The target is ThiS, a small bacterial sulfur-carrier protein of thiamine biosynthesis. The site considered here consists mostly of loops, bordered by strand and helix residues, and mixes charged and hydrophobic side chains.

Target sequence: MKLIINGDVVELSNEVRTIQDLLTHFNLQDKGAIVELNREILEKSEHAKAYLSDGDKIEIVHFVGGG

The starting design is an antibody Fv: VH: EVQLVQSGAEVKKPGSSVKVSCKASGGTFKRRAFSWVRQAPGQGLEWMGVIRLIFGTADYAQKFQGRVTITADESTSTAYMELSSLRSEDTAVYYCARLFPLRRPDDGTYWGQGTLVTVSS VL: NFMLTQPHSVSESPGKTVTISCTRSSGSILSGPVQWYQQRPGSAPTTVIYRNDERPSGVPDRFSGSIDSSSNSASLTISGLKTEDEADYYCQSLDIILDVDVFGGGTKLTVL

Co-folded model of the target and the binder:
């Protein structure tokens, strides 16, 4: 599966199926990430229900400590 | 179920402005993006712009930059599109639409019924 | 920004299969999800495919979408063609650089 994540083309395993899976894949599940999927901001409760498709545009914003 | 209901048809003179409303009922309004698309008689669909409600920001097609303003009122779940300095070429049906649905069993893509704006001298 | 090019018209007989192409002029077709809309005369558009290949509830499974990265195109395929499928069809995608939506010019489908 190929996605656009923060402006970059990223190829991921088909086992990454939802936005929640994506956040877990990048170790962001506990970082208070704000996710925009194709121009729509997701509520946290939607992360596990928002399935990925090829070509989805995803913007992820999270706080980086120490920064 | 989300429905988009638009304001009624309008007849306008050249040089005036029009403001079309689009009321969303059902579903989550606050975190959604709503686009405006127009269609002149016998022509294709033309994207005008979008508002992202969480940020309160709008983006516009270059062709309409400076003439179009897209806004929203969260308290009434209503988006607005205002087009100024109207010309006869602006005669069209104006649609509001949610063009990028989330992938869920009950989440769909929605179009309003359209609003005919006629600009005639 | 890029353009999405569709054939002006296509026709096919009832019961047959038709494919409508949507070719992106620059950048990759994979750089944004593709939607397909059906519009009958005098009506608002309705979505028949979103995010490349997903069908909204109520859209028959004889409508399918696909992406071909080698030709830089998306396709709408309608199998078991019915006279009620006679309509204009538009593809649409997002230009991620300019953050604007782009519509194809539309295709008139005639069912003869």
């Amino acid at each position: 599966m190929k996605l656009i994540i923060n402006g970059d083309v990223v190829e991921l395993s088909n086992e990454v199926r939802t936005i929640q899976d994506l956040l877990t894949h990048f170790n962001l599940q506990d970082k208070g990430a704000i996710v925009e999927l194709n121009r729509e901001i997701l509520e946290k409760s939607e992360h596990a229900k928002a399935y990925l498709s090829d070509g989805d545009k995803i913007e992820i914003v999270h706080f980086v400590g120490g920064g | 179920e989300v429905q988009l209901v638009q304001s009624g048809a309008e007849v306008k003179k050249p040089g005036s402005s029009v403001k079309v409303s689009c009321k969303a009922s059902g579903g989550t309004f606050k975190r959604r993006a709503f686009s405006w698309v127009r269609q002149a008689p016998g022509q294709g669909l033309e994207w005008m712009g979008v508002i992202r409600l969480i940020f309160g920001t709008a983006d516009y097609a270059q062709k309409f930059q400076g003439r179009v303003t897209i806004t929203a009122d969260e308290s009434t779940s209503t988006a607005y599109m205002e087009l100024s300095s109207l010309r006869s070429e602006d005669t069209a049906v104006y649609y509001c639409a949610r063009l990028f649905p989330l992938r869920r069993p009950d989440d769909g893509t929605y179009w309003g019924q359209g609003t005919l704006v006629t600009v005639s001298s | 920004n890029f353009m999405l090019t569709q054939p002006h018209s296509v026709s096919e007989s009832p019961g047959k299969t038709v494919t409508i192409s949507c070719t992106r002029s620059s950048g990759s077709i994979l750089s944004g999800p593709v939607q397909w809309y059906q519009q009958r005369p005098g009506s608002a558009p309705t979505t028949v495919i979103y995010r490349n290949d997903e069908r909204p509830s109520g859209v028959p499974d004889r409508f399918s979408g696909s992406i071909d990265s080698s030709s830089n195109s998306a396709s709408l395929t309608i199998s078991g063609l019915k006279t009620e499928d006679e309509a204009d069809y538009y593809c649409q995608s997002l230009d991620i650089i300019l953050d604007v939506d782009v519509f194809g010019g539309g295709t008139k489908l005639t069912v003869l």

Numbering runs sequentially along each chain and follows no antibody scheme. All structures are modeled, and the effects on binding are estimates that have not been checked by experiment. Each trial is compared with the reference, meaning the best design so far, which is initially the starting Fv.

Trial 1 combines heavy-chain F100G with light-chain D101N. In the reference, F100 rests against target N38 and R39, and D101 forms a salt bridge with that same arginine. The variant comes out behind in the prediction. It cannot be placed reliably on the target, so its contacts are unknown. Losing either the ring or the negative charge could loosen the hold around target R39.

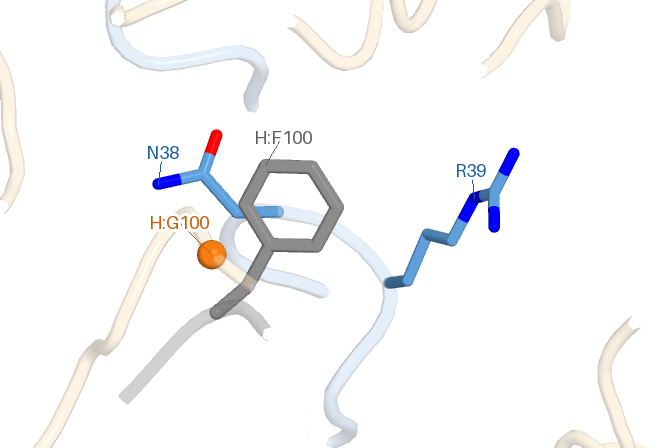
Heavy-chain F100G is overlaid on the reference pose, with the old side chain in gray, the new residue in orange and target N38 and R39 in blue. Throughout, dashed lines are the polar contacts of just the one model drawn; some don't hold up in repeat predictions, and the text doesn't count them.

Trial 2 pairs heavy-chain R31Y with light-chain L94E. R31 lies against target E43 and forms a salt bridge with it, while L94 touches target K57. The result is a predicted loss. No dependable binding geometry emerges, and the effect cannot be assigned to either swap alone.

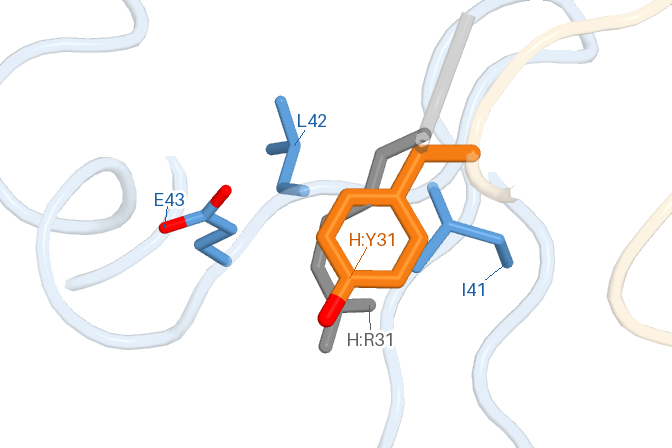
Heavy-chain R31Y is shown with target I41, L42 and E43.

Trial 3 makes the single swap heavy-chain R31K, again replacing the partner of target E43. This variant is inferior by the score, and its placement is uncertain. Because lysine keeps the positive charge, charge alone seems insufficient here, and the flat end of arginine may offer a better packing surface.

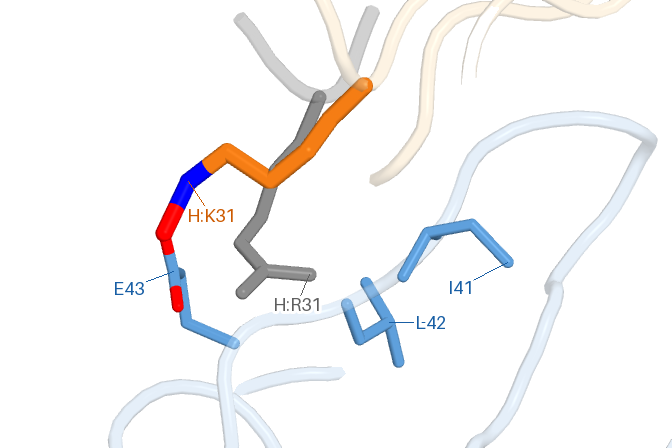
Heavy-chain R31K appears beside target I41, L42 and E43.

Trial 4 joins heavy-chain F55Y to light-chain D99N. F55 contacts target I41, and D99 holds target R39 through a salt bridge and a backbone hydrogen bond. The variant is expected to be a weaker binder, so the starting design remains the reference. Without a trustworthy model of the complex, both an added hydroxyl near a hydrophobic contact and a missing charge beside target R39 are plausible causes.

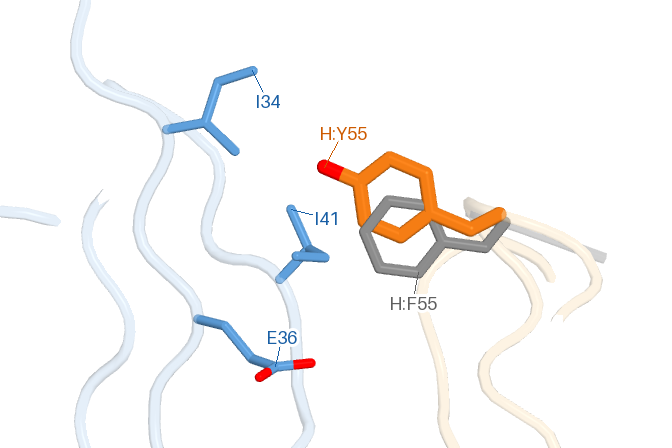
Heavy-chain F55Y is drawn with target I34, E36 and I41.

Trial 5 combines heavy-chain R31Y with light-chain S31D. R31 pairs with target E43, whereas S31 only grazes target I4 and G55. The variant comes out ahead in the prediction and becomes the reference. Y31 lies against target I41 and E43, with a hydrogen bond between its backbone and that of I41, and D31 forms a salt bridge with target K2. Aromatic packing, the new charge pair or both may outweigh the lost bridge to target E43. In hindsight, light-chain L94E is the likelier liability in trial 2, although R31Y is not isolated in either trial.

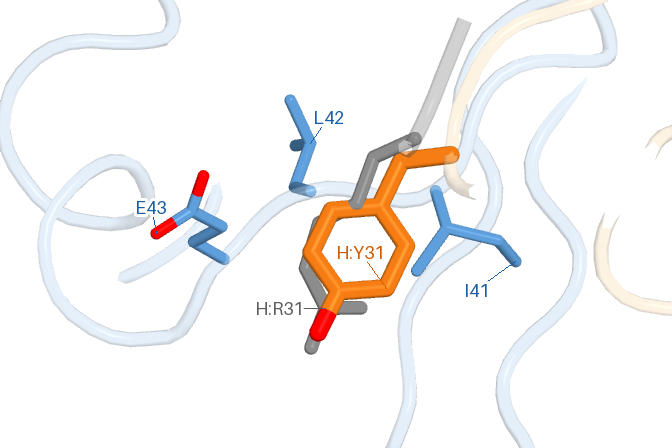
Heavy-chain R31Y is viewed alongside target I41, L42 and E43.

Trial 6 introduces heavy-chain R103G, at a residue with no persistent target contact in the current reference. A predicted loss follows. Glycine makes no steady contact either, while the neighboring heavy-chain R104 now touches target E46. These contacts do not explain the result, although glycine may make CDR-H3 too flexible at this point.

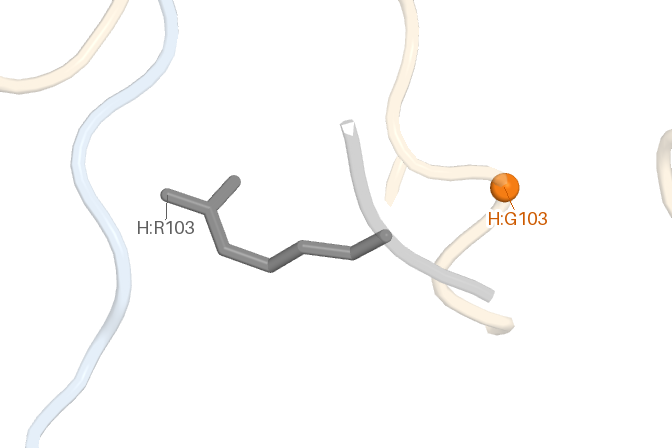
Heavy-chain R103G is shown with the reference overlaid on the variant's pose and no target residue near enough to draw.

Trial 7 tests heavy-chain R32N. The arginine lies along target E40 and forms a salt bridge with it. By the score, the variant is inferior. Asparagine still hydrogen-bonds to target E40, but heavy-chain V50 loses its contact with target R39. A short neutral amide is probably a poor substitute for a long cation opposite this glutamate.

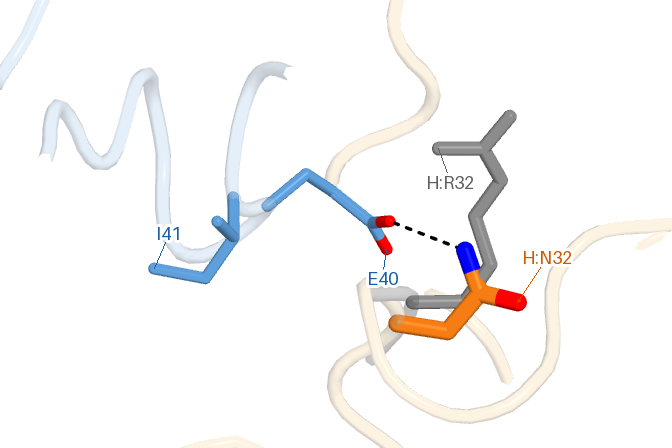
Heavy-chain R32N appears with target E40 and I41.

Trial 8 makes the swap heavy-chain T109N, at a CDR-H3 position that does not consistently reach the target. The prediction is essentially unchanged, and the reference is kept. Asparagine also stays out of steady contact, which fits a neutral exchange of small polar residues.

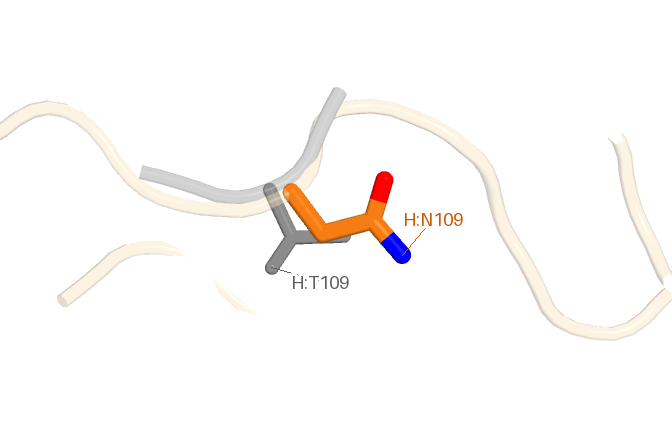
Heavy-chain T109N is shown with no target residue within drawing range.

Trial 9 pairs heavy-chain R98S with light-chain D31G. R98 forms a salt bridge with target E40, as D31 does with target K2. The variant comes out far behind in the prediction and has no reliable position on the target. Removing charge pairs from separate parts of the site probably accounts for this, though the share of each is unknown.

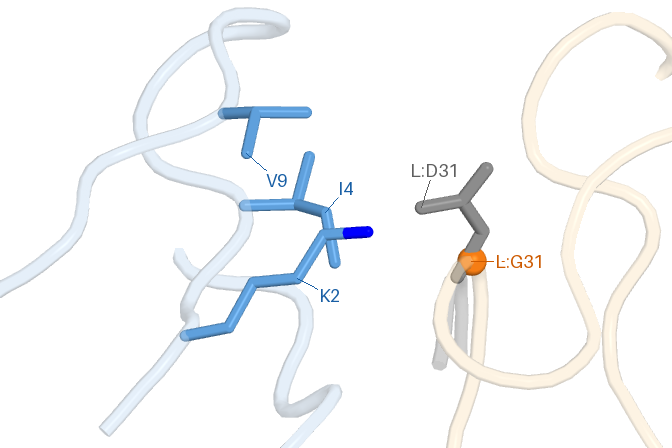
Light-chain D31G is overlaid on the reference pose near target K2, I4 and V9.

Trial 10 applies heavy-chain R32N/R52H/F100W. R32 pairs with target E40, and F100 touches target N38. R52 bridges to target E36 and leans on target R39, close to the like charges of that residue and target K57. The predicted loss is large, and the modeled complex is too uncertain to interpret. R32N is already unfavorable alone. The shorter, mostly neutral histidine may also forfeit the bridge to target E36, and tryptophan may be too bulky.

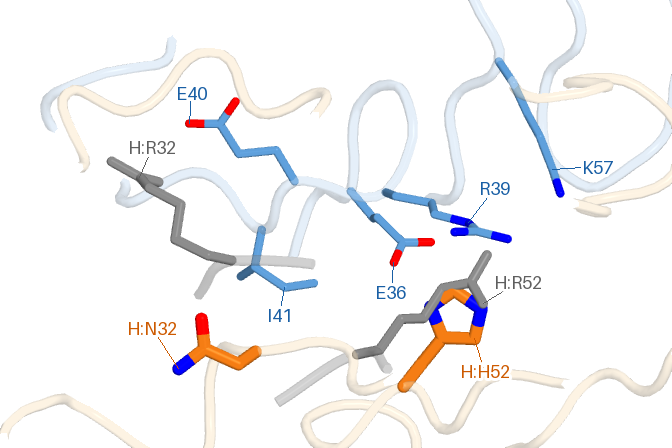
Heavy-chain R32N/R52H is drawn with target E36, R39, E40, I41 and K57.

Trial 11 tests light-chain I96S, where the isoleucine rests on target I4. The variant is superior by the score, and the swap is carried forward. Serine keeps that contact, touches target K57 and hydrogen-bonds to the backbone of target G55. Light-chain L30 and P33 now meet target D54 and G55, respectively, although light-chain D99 loses a salt bridge with target K57. The smaller polar residue appears to let the light chain settle closer to this loop.

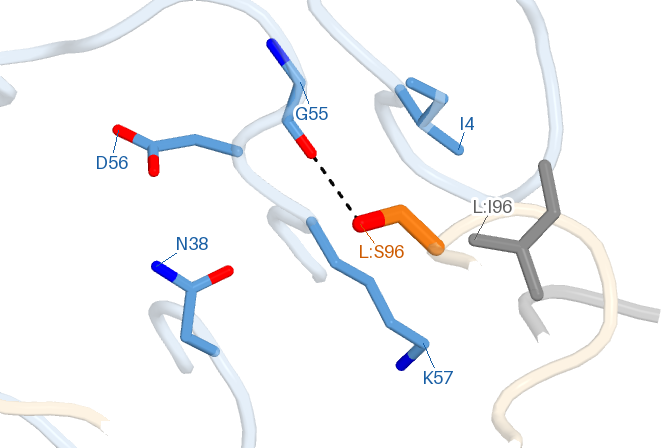
Light-chain I96S is shown among target I4, N38, G55, D56 and K57.

Trial 12 combines heavy-chain F100Y/P101G with light-chain V100L. F100 contacts target N38, P101 has no stable target contact, and V100 only brushes target R39. This is a predicted gain, and all three swaps enter the reference. Tyrosine still contacts target N38, glycine finds no steady partner, and leucine remains at the fringe of target R39. The contacts therefore leave the gain unexplained, though a change in CDR-H3 backbone freedom is one possibility.

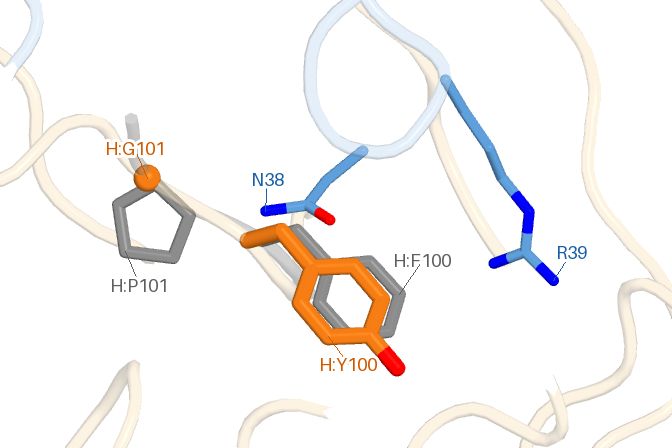
Heavy-chain F100Y/P101G appears beside target N38 and R39.

Trial 13 introduces light-chain D101T, replacing a salt-bridge partner of target R39. The variant is expected to be a much weaker binder. Threonine hardly reaches the arginine, which also loses its packing against heavy-chain V50 and its backbone hydrogen bond with light-chain D99. The bridge from heavy-chain R32 to target E46 disappears as well. This single swap suggests that the carboxylate positions target R39 and thereby supports the surrounding interface, consistent with trial 1.

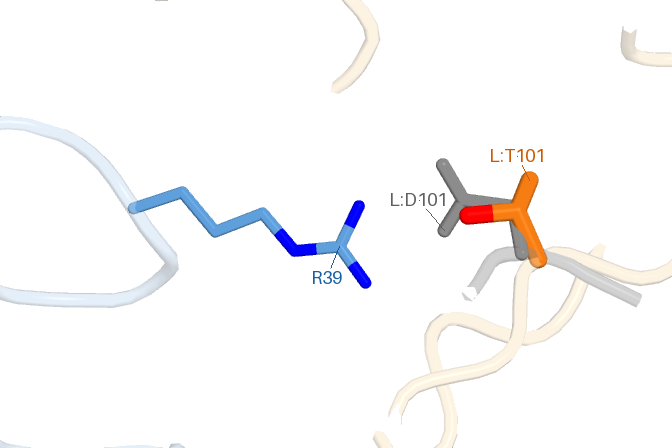
Light-chain D101T is drawn with target R39.

Trial 14 applies light-chain D31S/L100K. D31 pairs with target K2, and L100 makes only glancing contact with target R39. The variant is far inferior by the score. Serine merely skims target N38, D54 and D56, and lysine scarcely meets target R39. The Fv shifts, bringing heavy-chain I54 onto target I34 and heavy-chain F55 onto target E59 and V61, while heavy-chain Y31 and R32 lose contacts with target E40, I41 and E43. The missing salt bridge, repulsion between the new lysine and target R39, or both may drive the move.

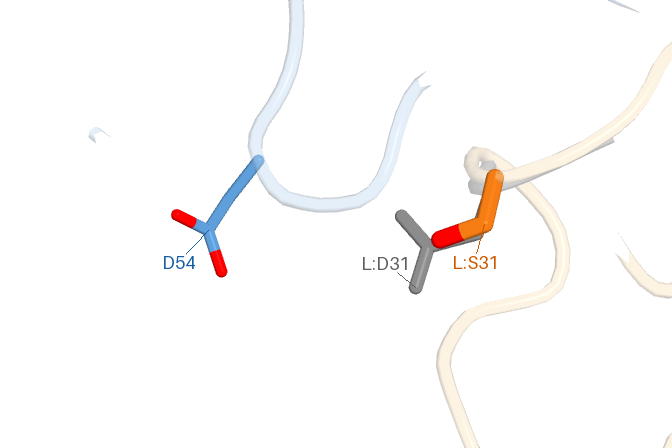
Light-chain D31S is shown near target D54, with the reference overlaid on the variant's pose.

Trial 15 tests light-chain D31W/P33R/R51N. D31 bridges to target K2, and P33 touches target G55. R51 pairs with target D56, rests on target S53 and hydrogen-bonds to the backbone of target Y51. The outcome is a large predicted loss. Tryptophan covers target K2, I4 and G55, and R33 takes over the bonds to target Y51 and D56, leaving N51 without a steady partner. Heavy-chain I54, F55 and Y100 gain packing, but heavy-chain Y31 and R32 again lose contacts. Rebuilding the same bonds from another position may pull the Fv out of register elsewhere.

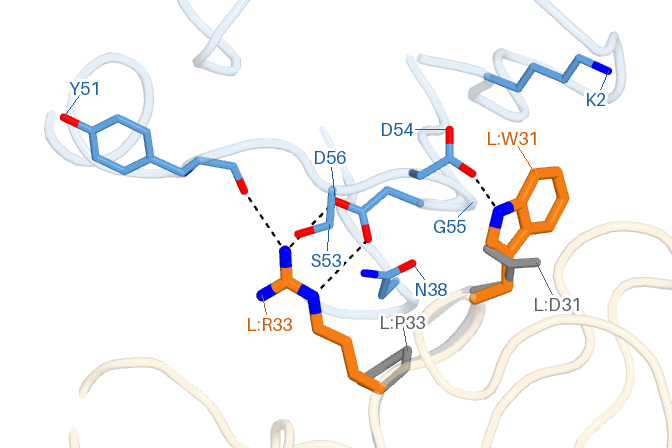
Light-chain D31W/P33R appears with target K2, N38, Y51 and S53 through D56, with the reference overlaid on the variant's pose.

Trial 16 joins heavy-chain R52Y to light-chain S96M/L100D. R52 bridges to target E36 and, despite their like charges, lies against target R39 and hydrogen-bonds to its backbone. S96 touches target I4 and K57, and L100 grazes target R39. In the prediction, the variant comes out far behind. No credible arrangement is found for the complex. Loss of the arginine's polar bonds and renewed bulk at light-chain position 96 are reasonable suspects, but neither is isolated.

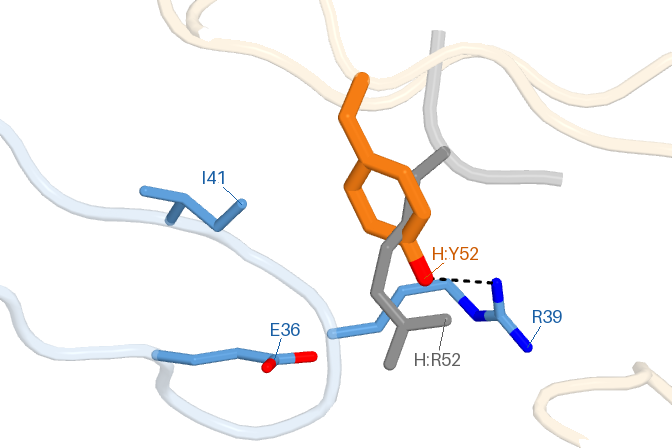
Heavy-chain R52Y is drawn with target E36, R39 and I41.

The best design overall is the reference from trial 12, which is expected to be a much stronger binder than the starting Fv. It carries heavy-chain R31Y/F100Y/P101G and light-chain S31D/I96S/V100L.

Final sequence: VH: EVQLVQSGAEVKKPGSSVKVSCKASGGTFKYRAFSWVRQAPGQGLEWMGVIRLIFGTADYAQKFQGRVTITADESTSTAYMELSSLRSEDTAVYYCARLYGLRRPDDGTYWGQGTLVTVSS VL: NFMLTQPHSVSESPGKTVTISCTRSSGSILDGPVQWYQQRPGSAPTTVIYRNDERPSGVPDRFSGSIDSSSNSASLTISGLKTEDEADYYCQSLDSILDLDVFGGGTKLTVL

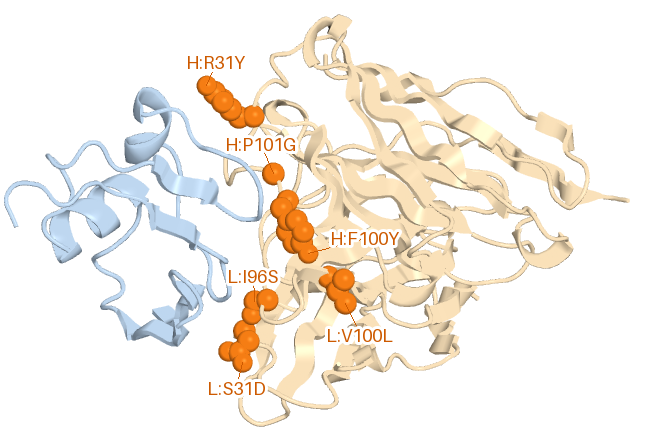
The whole final complex is shown with the target in pale blue, the Fv in pale orange and the side chains that differ from the start as orange spheres.

The predictions favor a binder that complements the adjacent charges of target R39 and E40. Single swaps support an aspartate at light-chain 101 for the former and an arginine at heavy-chain 32 for the latter. Modeled contacts and combined swaps, which are weaker evidence, support acids at light-chain 99 and 31, facing target R39 and K2. They likewise support arginines at heavy-chain 98, heavy-chain 52 and light-chain 51, facing target E40, E36 and D56, respectively.

Around these charge pairs, the favored design places aromatic rings at heavy-chain 31 and 55 against target I41, and at heavy-chain 100 against target N38. At light-chain 96, beside target I4 and G55, a small polar serine is preferred to isoleucine. The predictions argue against neutralizing the partners of target R39 and E40, and against lysine at heavy-chain 31 or glycine at heavy-chain 103. More tentatively, they disfavor a charged residue at light-chain 100 and relocating the arginine that serves target D56.